# Substitutions in a minibinder against a Saccharopolyspora DUF2795 protein

Target, a DUF2795 domain-containing protein from Saccharopolyspora: MSGPPRGELLRLLSGVDYPATKQQIHEKLVAQGAPPACLAALEDLPEGTYVEPDTALQAIPYQSG

Starting design, a 91-residue minibinder: VRRRFERRVRRLERRLAKHLGGRRAREAVREILLALVKGGSSGATKLLLKILDEEAPGISERDADEAFDALLDVQVFFRANEREATAIILA

A model of the two together, with the target as the first chain:
């Protein structure tokens, strides 16, 4: 099991105020107390600005396993 | 497109019905779909979070995550078929 469930990650991403950069997303999830597996998955998110949570989640190169 | 979209919507509805009952789940799904049209996936995910927090406070994290997984399927389909899905939602 290589990544967090997609639903868990989407739930956590729902708290982010979009548009948001990778760094802003990471800071928000840390503030929300996201599990280490979710923070680790977020490290693989490409740098950039994301405008919606579903596209941010889909941009992580590998999401389940 | 309509049948495939409605299948994903019914999956979301079933996840919510487990905690809200069938009548309220149908209403909540309609509200979420309208939020998706008006506020994009951000609007829909924020509304689902609010509904679960307010109306299903005893929901397990696993069940909440399953509801968000079902919503993701709807959002991905909506994005790929936006004009047709919007017409279905607003009909």
């Amino acid at each position: 099991m290589s990544g967090p469930p997609r639903g868990e990650l989407l739930r956590l991403l729902s708290g982010v105020d979009y548009p948001a950069t990778k760094q802003q997303i990471h800071e928000k999830l840390v503030a929300q107390g996201a599990p280490p597996a979710c923070l680790a998955a977020l490290e693989d998110l490409p740098e950039g600005t994301y405008v919606e949570p579903d596209t941010a989640l889909q941009a992580i190169p590998y999401q389940s396993g | 497109v309509r049948r495939r979209f409605e299948r994903r919507v019914r999956r979301l509805e079933r996840r919510l019905a487990k905690h809200l009952g069938g009548r309220r789940a149908r209403e909540a799904v309609r509200e979420i779909l309208l939020a998706l049209v008006k506020g994009g996936s951000s609007g829909a995910t924020k509304l689902l979070l609010k509904i679960l927090d307010e109306e299903a406070p005893g929901i397990s994290e696993r069940d909440a995550d399953e509801a968000f997984d079902a919503l993701l399927d709807v959002q991905v389909f909506f994005r790929a078929n936006e004009r047709e899905a919007t017409a279905i939602i607003l009909a």

The site spans two helical stretches of the target and their adjoining loops. One stretch presents Gly7, Leu10 and Ser14 among the charged Arg6, Glu8 and Arg11, followed by a loop bearing Val16 and Asp17. The other runs from Pro53 to Gln58, and its Asp54 forms an acidic patch with the preceding Glu52.

The starting binder meets this surface with helix 3 (Ser41, Thr45, Lys46) and helix 4 (Asp65, Phe68, Asp69, Leu72, Asp73, Gln75, Arg79). All structures and outcomes here are computed predictions rather than measurements, and real binding may differ.

## Design 1: D65N and Q75L

With D65N and Q75L, predicted affinity increases, and this design becomes the running best. Binder Asp65 forms a salt bridge with target Arg11 but lies near the negative Glu8. Neutral Asn65 hydrogen-bonds to that arginine without the repulsion. Binder Leu75 rests against target Asp54, as the glutamine does. Elsewhere, binder Leu49 gains contact with target Ser14, while binder Asp69 and Asp73 lose their salt bridges to target Arg6. Neither substitution can be credited alone.

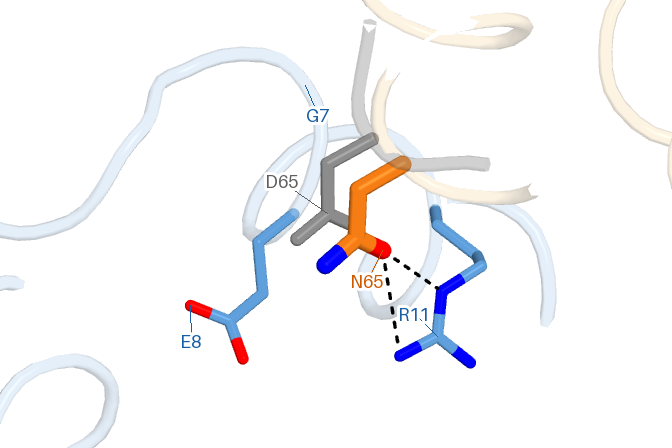
D65N beside target Gly7, Glu8 and Arg11, with the old side chain in gray, the new one in orange and target residues in blue. Only one of the repeated predictions is pictured each time, with dashes for its possible hydrogen bonds; the text follows the consensus of the predictions, so the two can differ.

## Design 2: S41Q, K46R, E61K and L75K

The design carrying S41Q, K46R, E61K and L75K scores far below the running best. Binder Ser41 hydrogen-bonds to target Glu52 and Asp54, whereas the longer glutamine bonds to target Gln58. Binder Arg46 loses the lysine's links to target Asp17 and the Val16 backbone. Binder Lys75 pairs with target Asp54, but binder Arg79 loses both salt bridges to the acidic patch. Position 61 stays peripheral. The lost polar contacts probably outweigh the new ones.

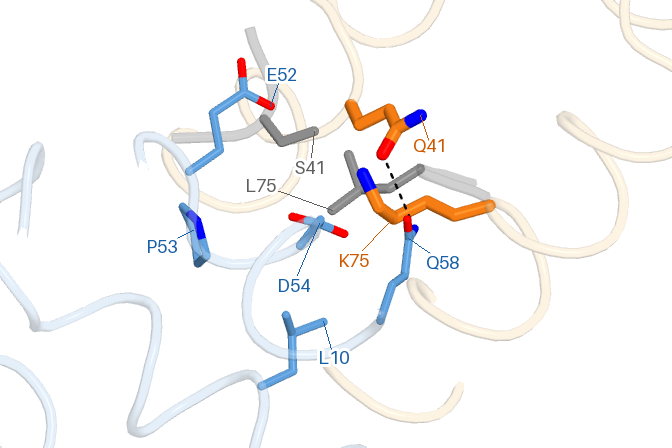
S41Q and L75K with target Leu10, Glu52, Pro53, Asp54 and Gln58.

## Design 3: S41N, L49R, N65D and F68Y

Together, S41N, L49R, N65D and F68Y sharply decrease predicted affinity. Binder Asn41 keeps the hydrogen bond to target Asp54 but not the one to Glu52, and binder Asp65 again puts a negative charge beside target Glu8. Binder Arg49 and Tyr68 both add hydrogen bonds to target Ser14, and salt bridges to target Arg6 and Arg11 return. These gains may not repay the cost of stripping water from polar groups that replace hydrophobic ones.

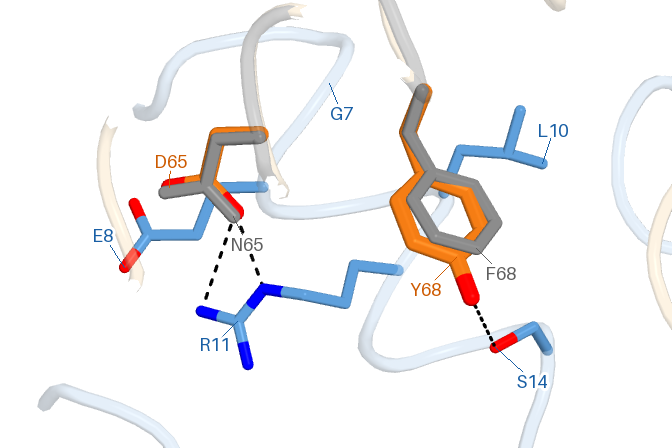
F68Y and N65D with target Gly7, Glu8, Leu10, Arg11 and Ser14.

## Design 4: F68L and L75N

F68L with L75N underperforms badly in silico. The binder cannot be placed reliably on the target, so its new contacts are unknown. In the running best, binder Phe68 lies across target Gly7, Leu10, Arg11 and Ser14, where glycine's lack of a side chain leaves room for a flat ring. Leucine may cover that surface less well, although the polar Asn75 in the binder could also contribute.

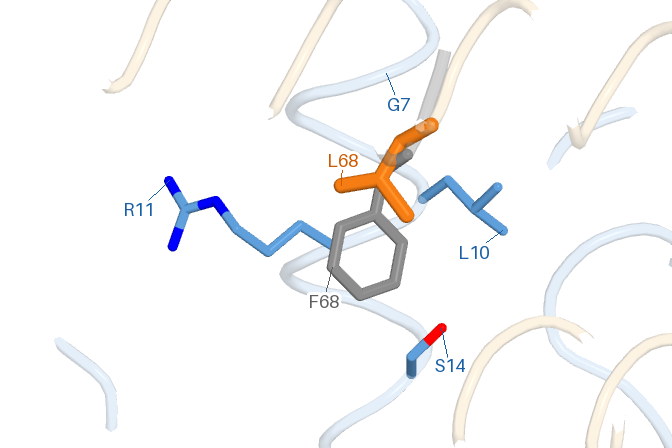
F68L with target Gly7, Leu10, Arg11 and Ser14.

## Design 5: S42W, L49H, L75Y and R79Y

The combination of S42W, L49H, L75Y and R79Y is expected to hurt greatly. Binder Trp42 reaches target Ser14, Glu52 and Pro53, making fuller contact than serine, but its neighbour Ser41 loses hold of target Glu52. Binder His49 and Tyr75 only graze the surface, and Tyr79 gives up the arginine's salt bridges. Aromatic bulk appears to be a poor exchange for polar pairing at the acidic patch.

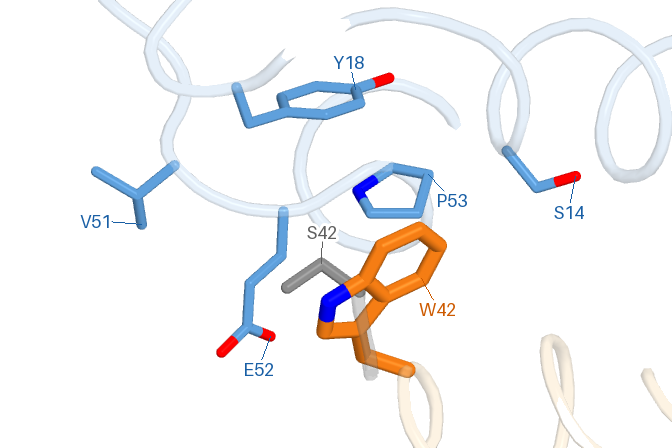
S42W with target Ser14, Tyr18, Val51, Glu52 and Pro53.

## Design 6: R4Q, R23A, I51T and A85V

R4Q, R23A, I51T and A85V leave predicted affinity about the same and are not carried forward. They lie in binder helices 1, 2, 3 and 5, respectively. None makes lasting contact with the target before or after substitution, which fits the neutral result.

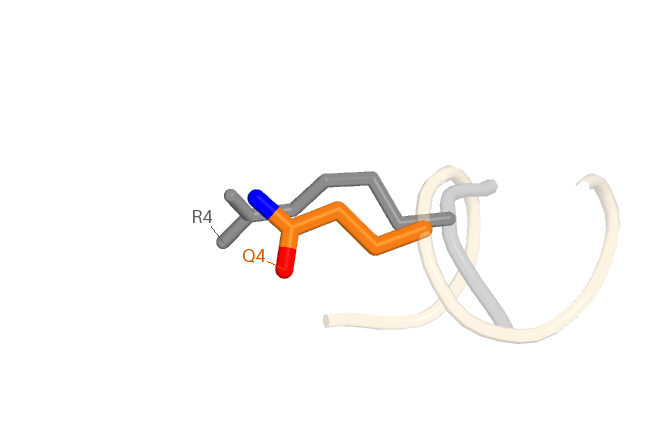
R4Q in the binder, with no target residue near enough to draw.

## Design 7: T45I and L72F

Predicted affinity decreases with T45I and L72F. Binder Ile45 touches target Leu10 and Pro53, as threonine does. Binder Phe72 retains the leucine's contacts with target Arg6, Leu10 and Leu57 and adds Asp54 and Gln58. However, binder Lys46, Leu49 and Phe68 lose contacts with target Val16, Ser14 and Leu10, respectively. Enlarging two side chains around target Leu10 may crowd their neighbours.

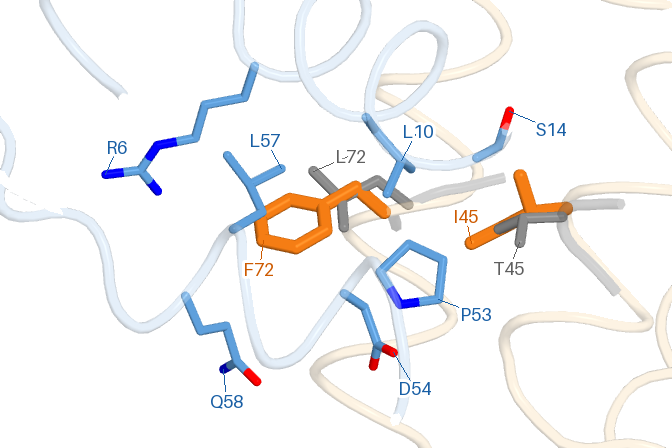
L72F and T45I with target Arg6, Leu10, Pro53, Asp54, Leu57 and Gln58.

## Design 8: N65D and D69E

The N65D and D69E design scores about level with the running best, which stays in place. Binder Asp65 regains both the salt bridge to target Arg11 and the repulsion from Glu8, effects that may offset each other. At binder position 69, either acid only skims target Gly7.

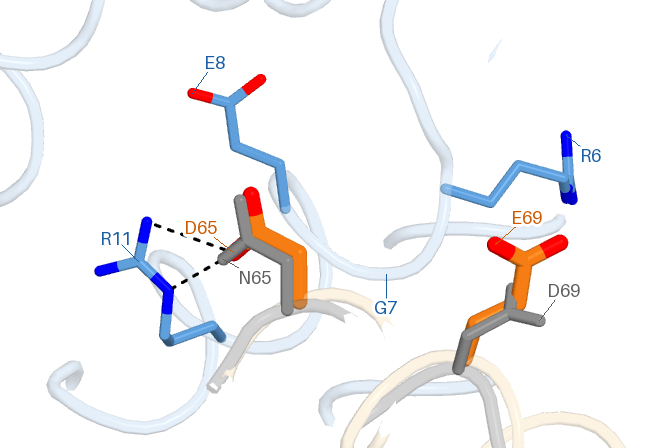
N65D and D69E with target Arg6, Gly7, Glu8 and Arg11.

## Design 9: F68W and R79A

Pairing F68W with R79A causes a large decrease in predicted affinity. No dependable arrangement of the complex emerges. Alanine cannot reproduce binder Arg79's salt bridges to target Glu52 and Asp54, and tryptophan may be too large for the space binder Phe68 occupies. Either could be responsible.

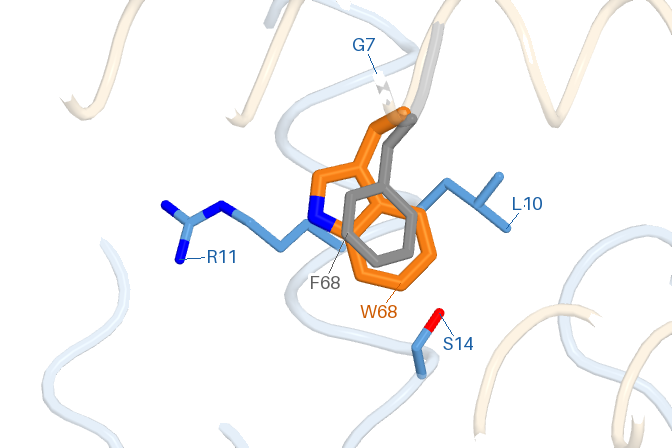
F68W laid onto the earlier design's pose, with target Gly7, Leu10, Arg11 and Ser14.

## Design 10: F68W and L72K

F68W and L72K together score far below the running best. The binder's placement is again uncertain. Binder Leu72 sits against target Leu10, Leu57 and Arg6, so a lysine there would bring positive charge to a hydrophobic patch beside an arginine. Tryptophan is shared with design 9, but neither design isolates its effect.

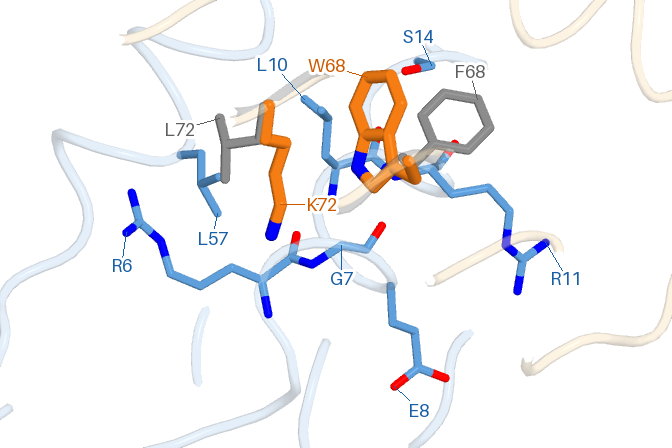
F68W and L72K laid onto the earlier design's pose, with target Arg6, Gly7, Leu10, Arg11 and Leu57.

## Design 11: E61D, A64I, F68S and L75F

With E61D, A64I, F68S and L75F, the binder underperforms in silico. Of the ring's former contacts, binder Ser68 keeps only target Gly7, and binder Thr45 separates from target Leu10 and Pro53. In return, binder Asp61 forms a salt bridge with target Arg11, binder Ile64 leans on the same arginine, and binder Phe75 reaches target Leu10. These additions may explain why the loss is milder than in the other designs that replace Phe68.

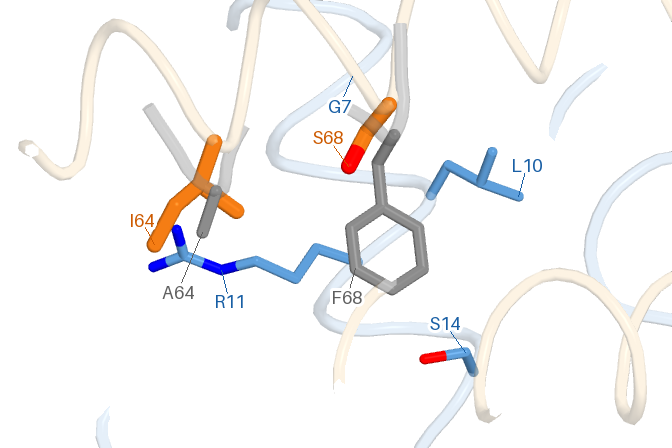
F68S and A64I with target Gly7, Leu10, Arg11 and Ser14.

## Design 12: S42D and D69H

S42D plus D69H is expected to hurt severely. The modelled complex is too uncertain to show contacts. Binder Ser42 lies just within reach of target Tyr18, Glu52 and Pro53, so an aspartate there could be repelled by the glutamate. D69H also removes a negative charge near target Arg6.

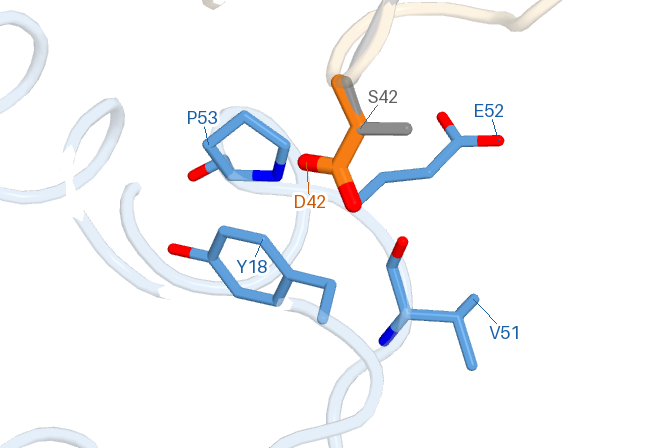
S42D laid onto the earlier design's pose, with target Tyr18, Val51, Glu52 and Pro53.

## Design 13: S41Y and D69L

Introducing S41Y and D69L decreases predicted affinity steeply. Binder Tyr41 lies against target Glu52 and Asp54 but makes neither of the serine's hydrogen bonds, while binder Leu69 settles against target Gly7. Glutamine, asparagine and tyrosine at position 41 all lose the bond to target Glu52. This suggests that a short hydroxyl side chain fits best, though each replacement comes with other substitutions.

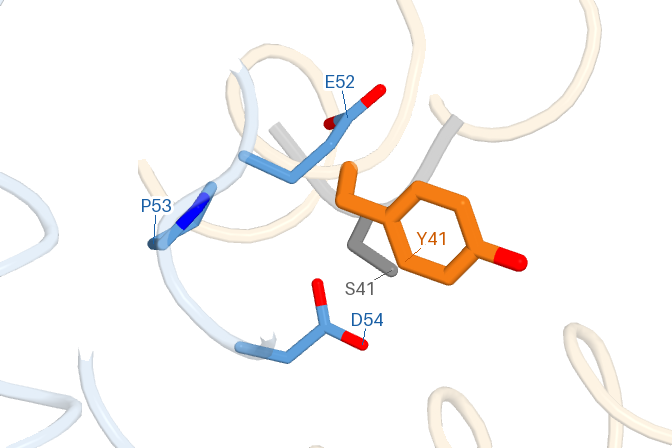
S41Y with target Glu52, Pro53 and Asp54.

## Design 14: A64R and L72F

A64R with L72F performs much like the running best in silico and is not kept. Binder Phe72 again extends to target Asp54 and Gln58, and binder Asp69 and Asp73 recover their salt bridges to target Arg6. Binder Arg64 touches target Arg11 more fully than alanine does, but brings like charges together, which may cancel any gain.

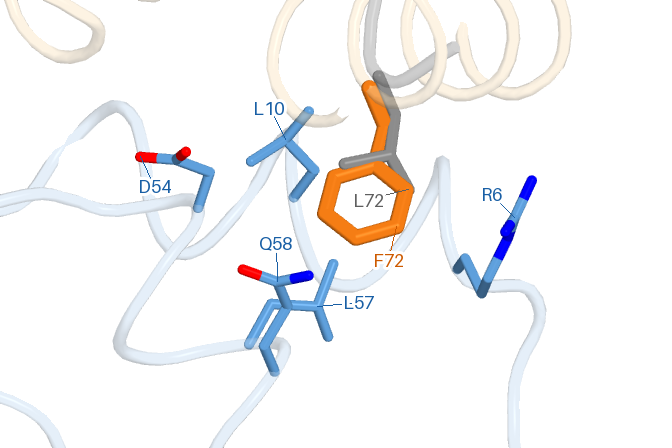
L72F with target Arg6, Leu10, Asp54, Leu57 and Gln58.

## Design 15: G58E and L72F

The G58E and L72F design scores above the running best and replaces it. Binder Phe72 covers target Asp54 and Gln58 as well as the leucine's partners, Arg6, Leu10 and Leu57. Binder position 58 lies in a loop and does not engage the target as either residue. The ring's wider coverage, here without the contact losses of design 7 or the charge repulsion of design 14, is a plausible cause. An indirect effect of G58E cannot be excluded.

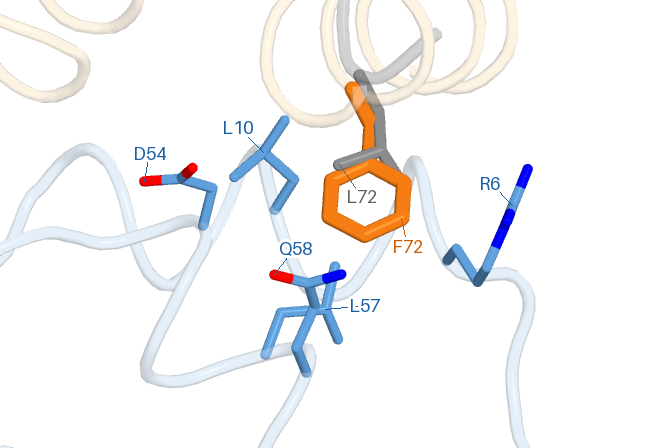
L72F among target Arg6, Leu10, Asp54, Leu57 and Gln58.

## Design 16: E27R and L49Q

Predicted affinity is essentially unchanged by E27R and L49Q, so the running best stands. Binder position 27, in helix 2, remains outside the interface. Binder Gln49 only brushes target Arg11 and Ser14, loosening the leucine's contact with the serine, while binder Ala64 gains contact with target Arg11. Position 49 seems to tolerate some variation.

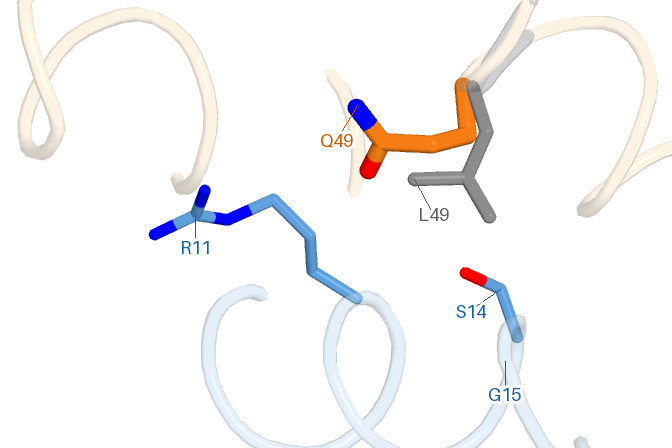
L49Q with target Arg11, Ser14 and Gly15.

## Design 17: V1M, K18R, E27R and N65V

The design with V1M, K18R, E27R and N65V outperforms the running best in silico, and all four substitutions are kept. Only position 65 meets the target. Valine there retains contact with target Gly7 and Glu8 but gives up the asparagine's hydrogen bond to target Arg11. Binder Ser42 and Ala64 also close in on target Pro53 and Arg11, respectively. A compact nonpolar residue may be enough at position 65, but the contacts do not establish which substitution helps.

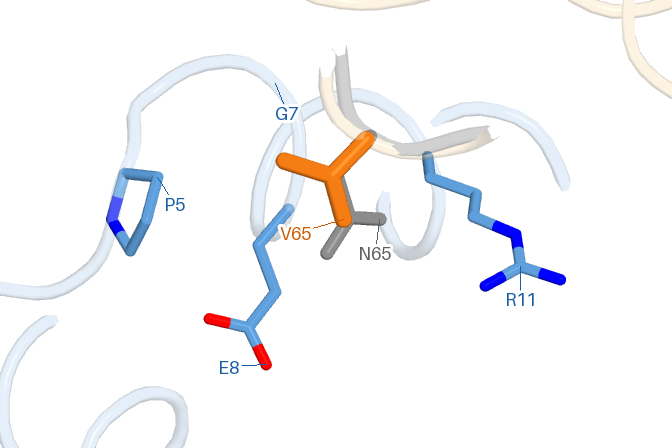
N65V with target Pro5, Gly7, Glu8 and Arg11.

## The final design

Design 17 is the overall best and scores far above the starting design. Relative to the start, it carries V1M, K18R, E27R, G58E, D65V, L72F and Q75L, and its interface is predicted with confidence.

Final sequence: MRRRFERRVRRLERRLARHLGGRRARRAVREILLALVKGGSSGATKLLLKILDEEAPEISERDAVEAFDALFDVLVFFRANEREATAIILA

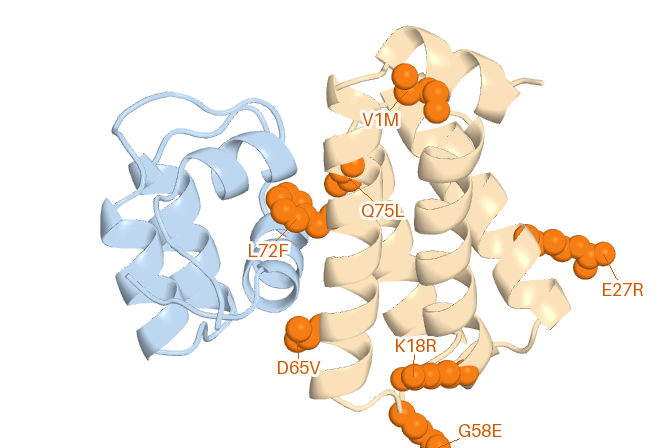
The final complex, with the target in pale blue, the binder in pale orange and side chains that differ from the start as orange spheres.

## What the target wants from a binder

The predictions favor a hydrophobic centre around target Leu10. Binder Phe68 lies over target Gly7, Leu10 and Arg11, binder Phe72 spans both helical stretches, and binder Thr45 adds a modestly sized side chain from helix 3. Binder Val65 and Leu75 flank this centre, although position 65 also accepts polar residues.

Around it, the predictions favor specific polar partners: a small hydroxyl at binder position 41 and an arginine at 79 for target Glu52 and Asp54, and a lysine at binder position 46 for target Asp17 and the nearby backbone. Binder position 42 appears best kept small and uncharged.

They disfavor designs that replace binder Phe68 or Arg79, enlarge Ser41, put bulk or an acid at position 42, put lysine at 72, or enlarge 45 and 72 together. Extra hydrogen bonds and salt bridges do not reliably increase predicted affinity, especially when existing ones are lost. Because every design combines substitutions, these preferences for individual positions remain inferences.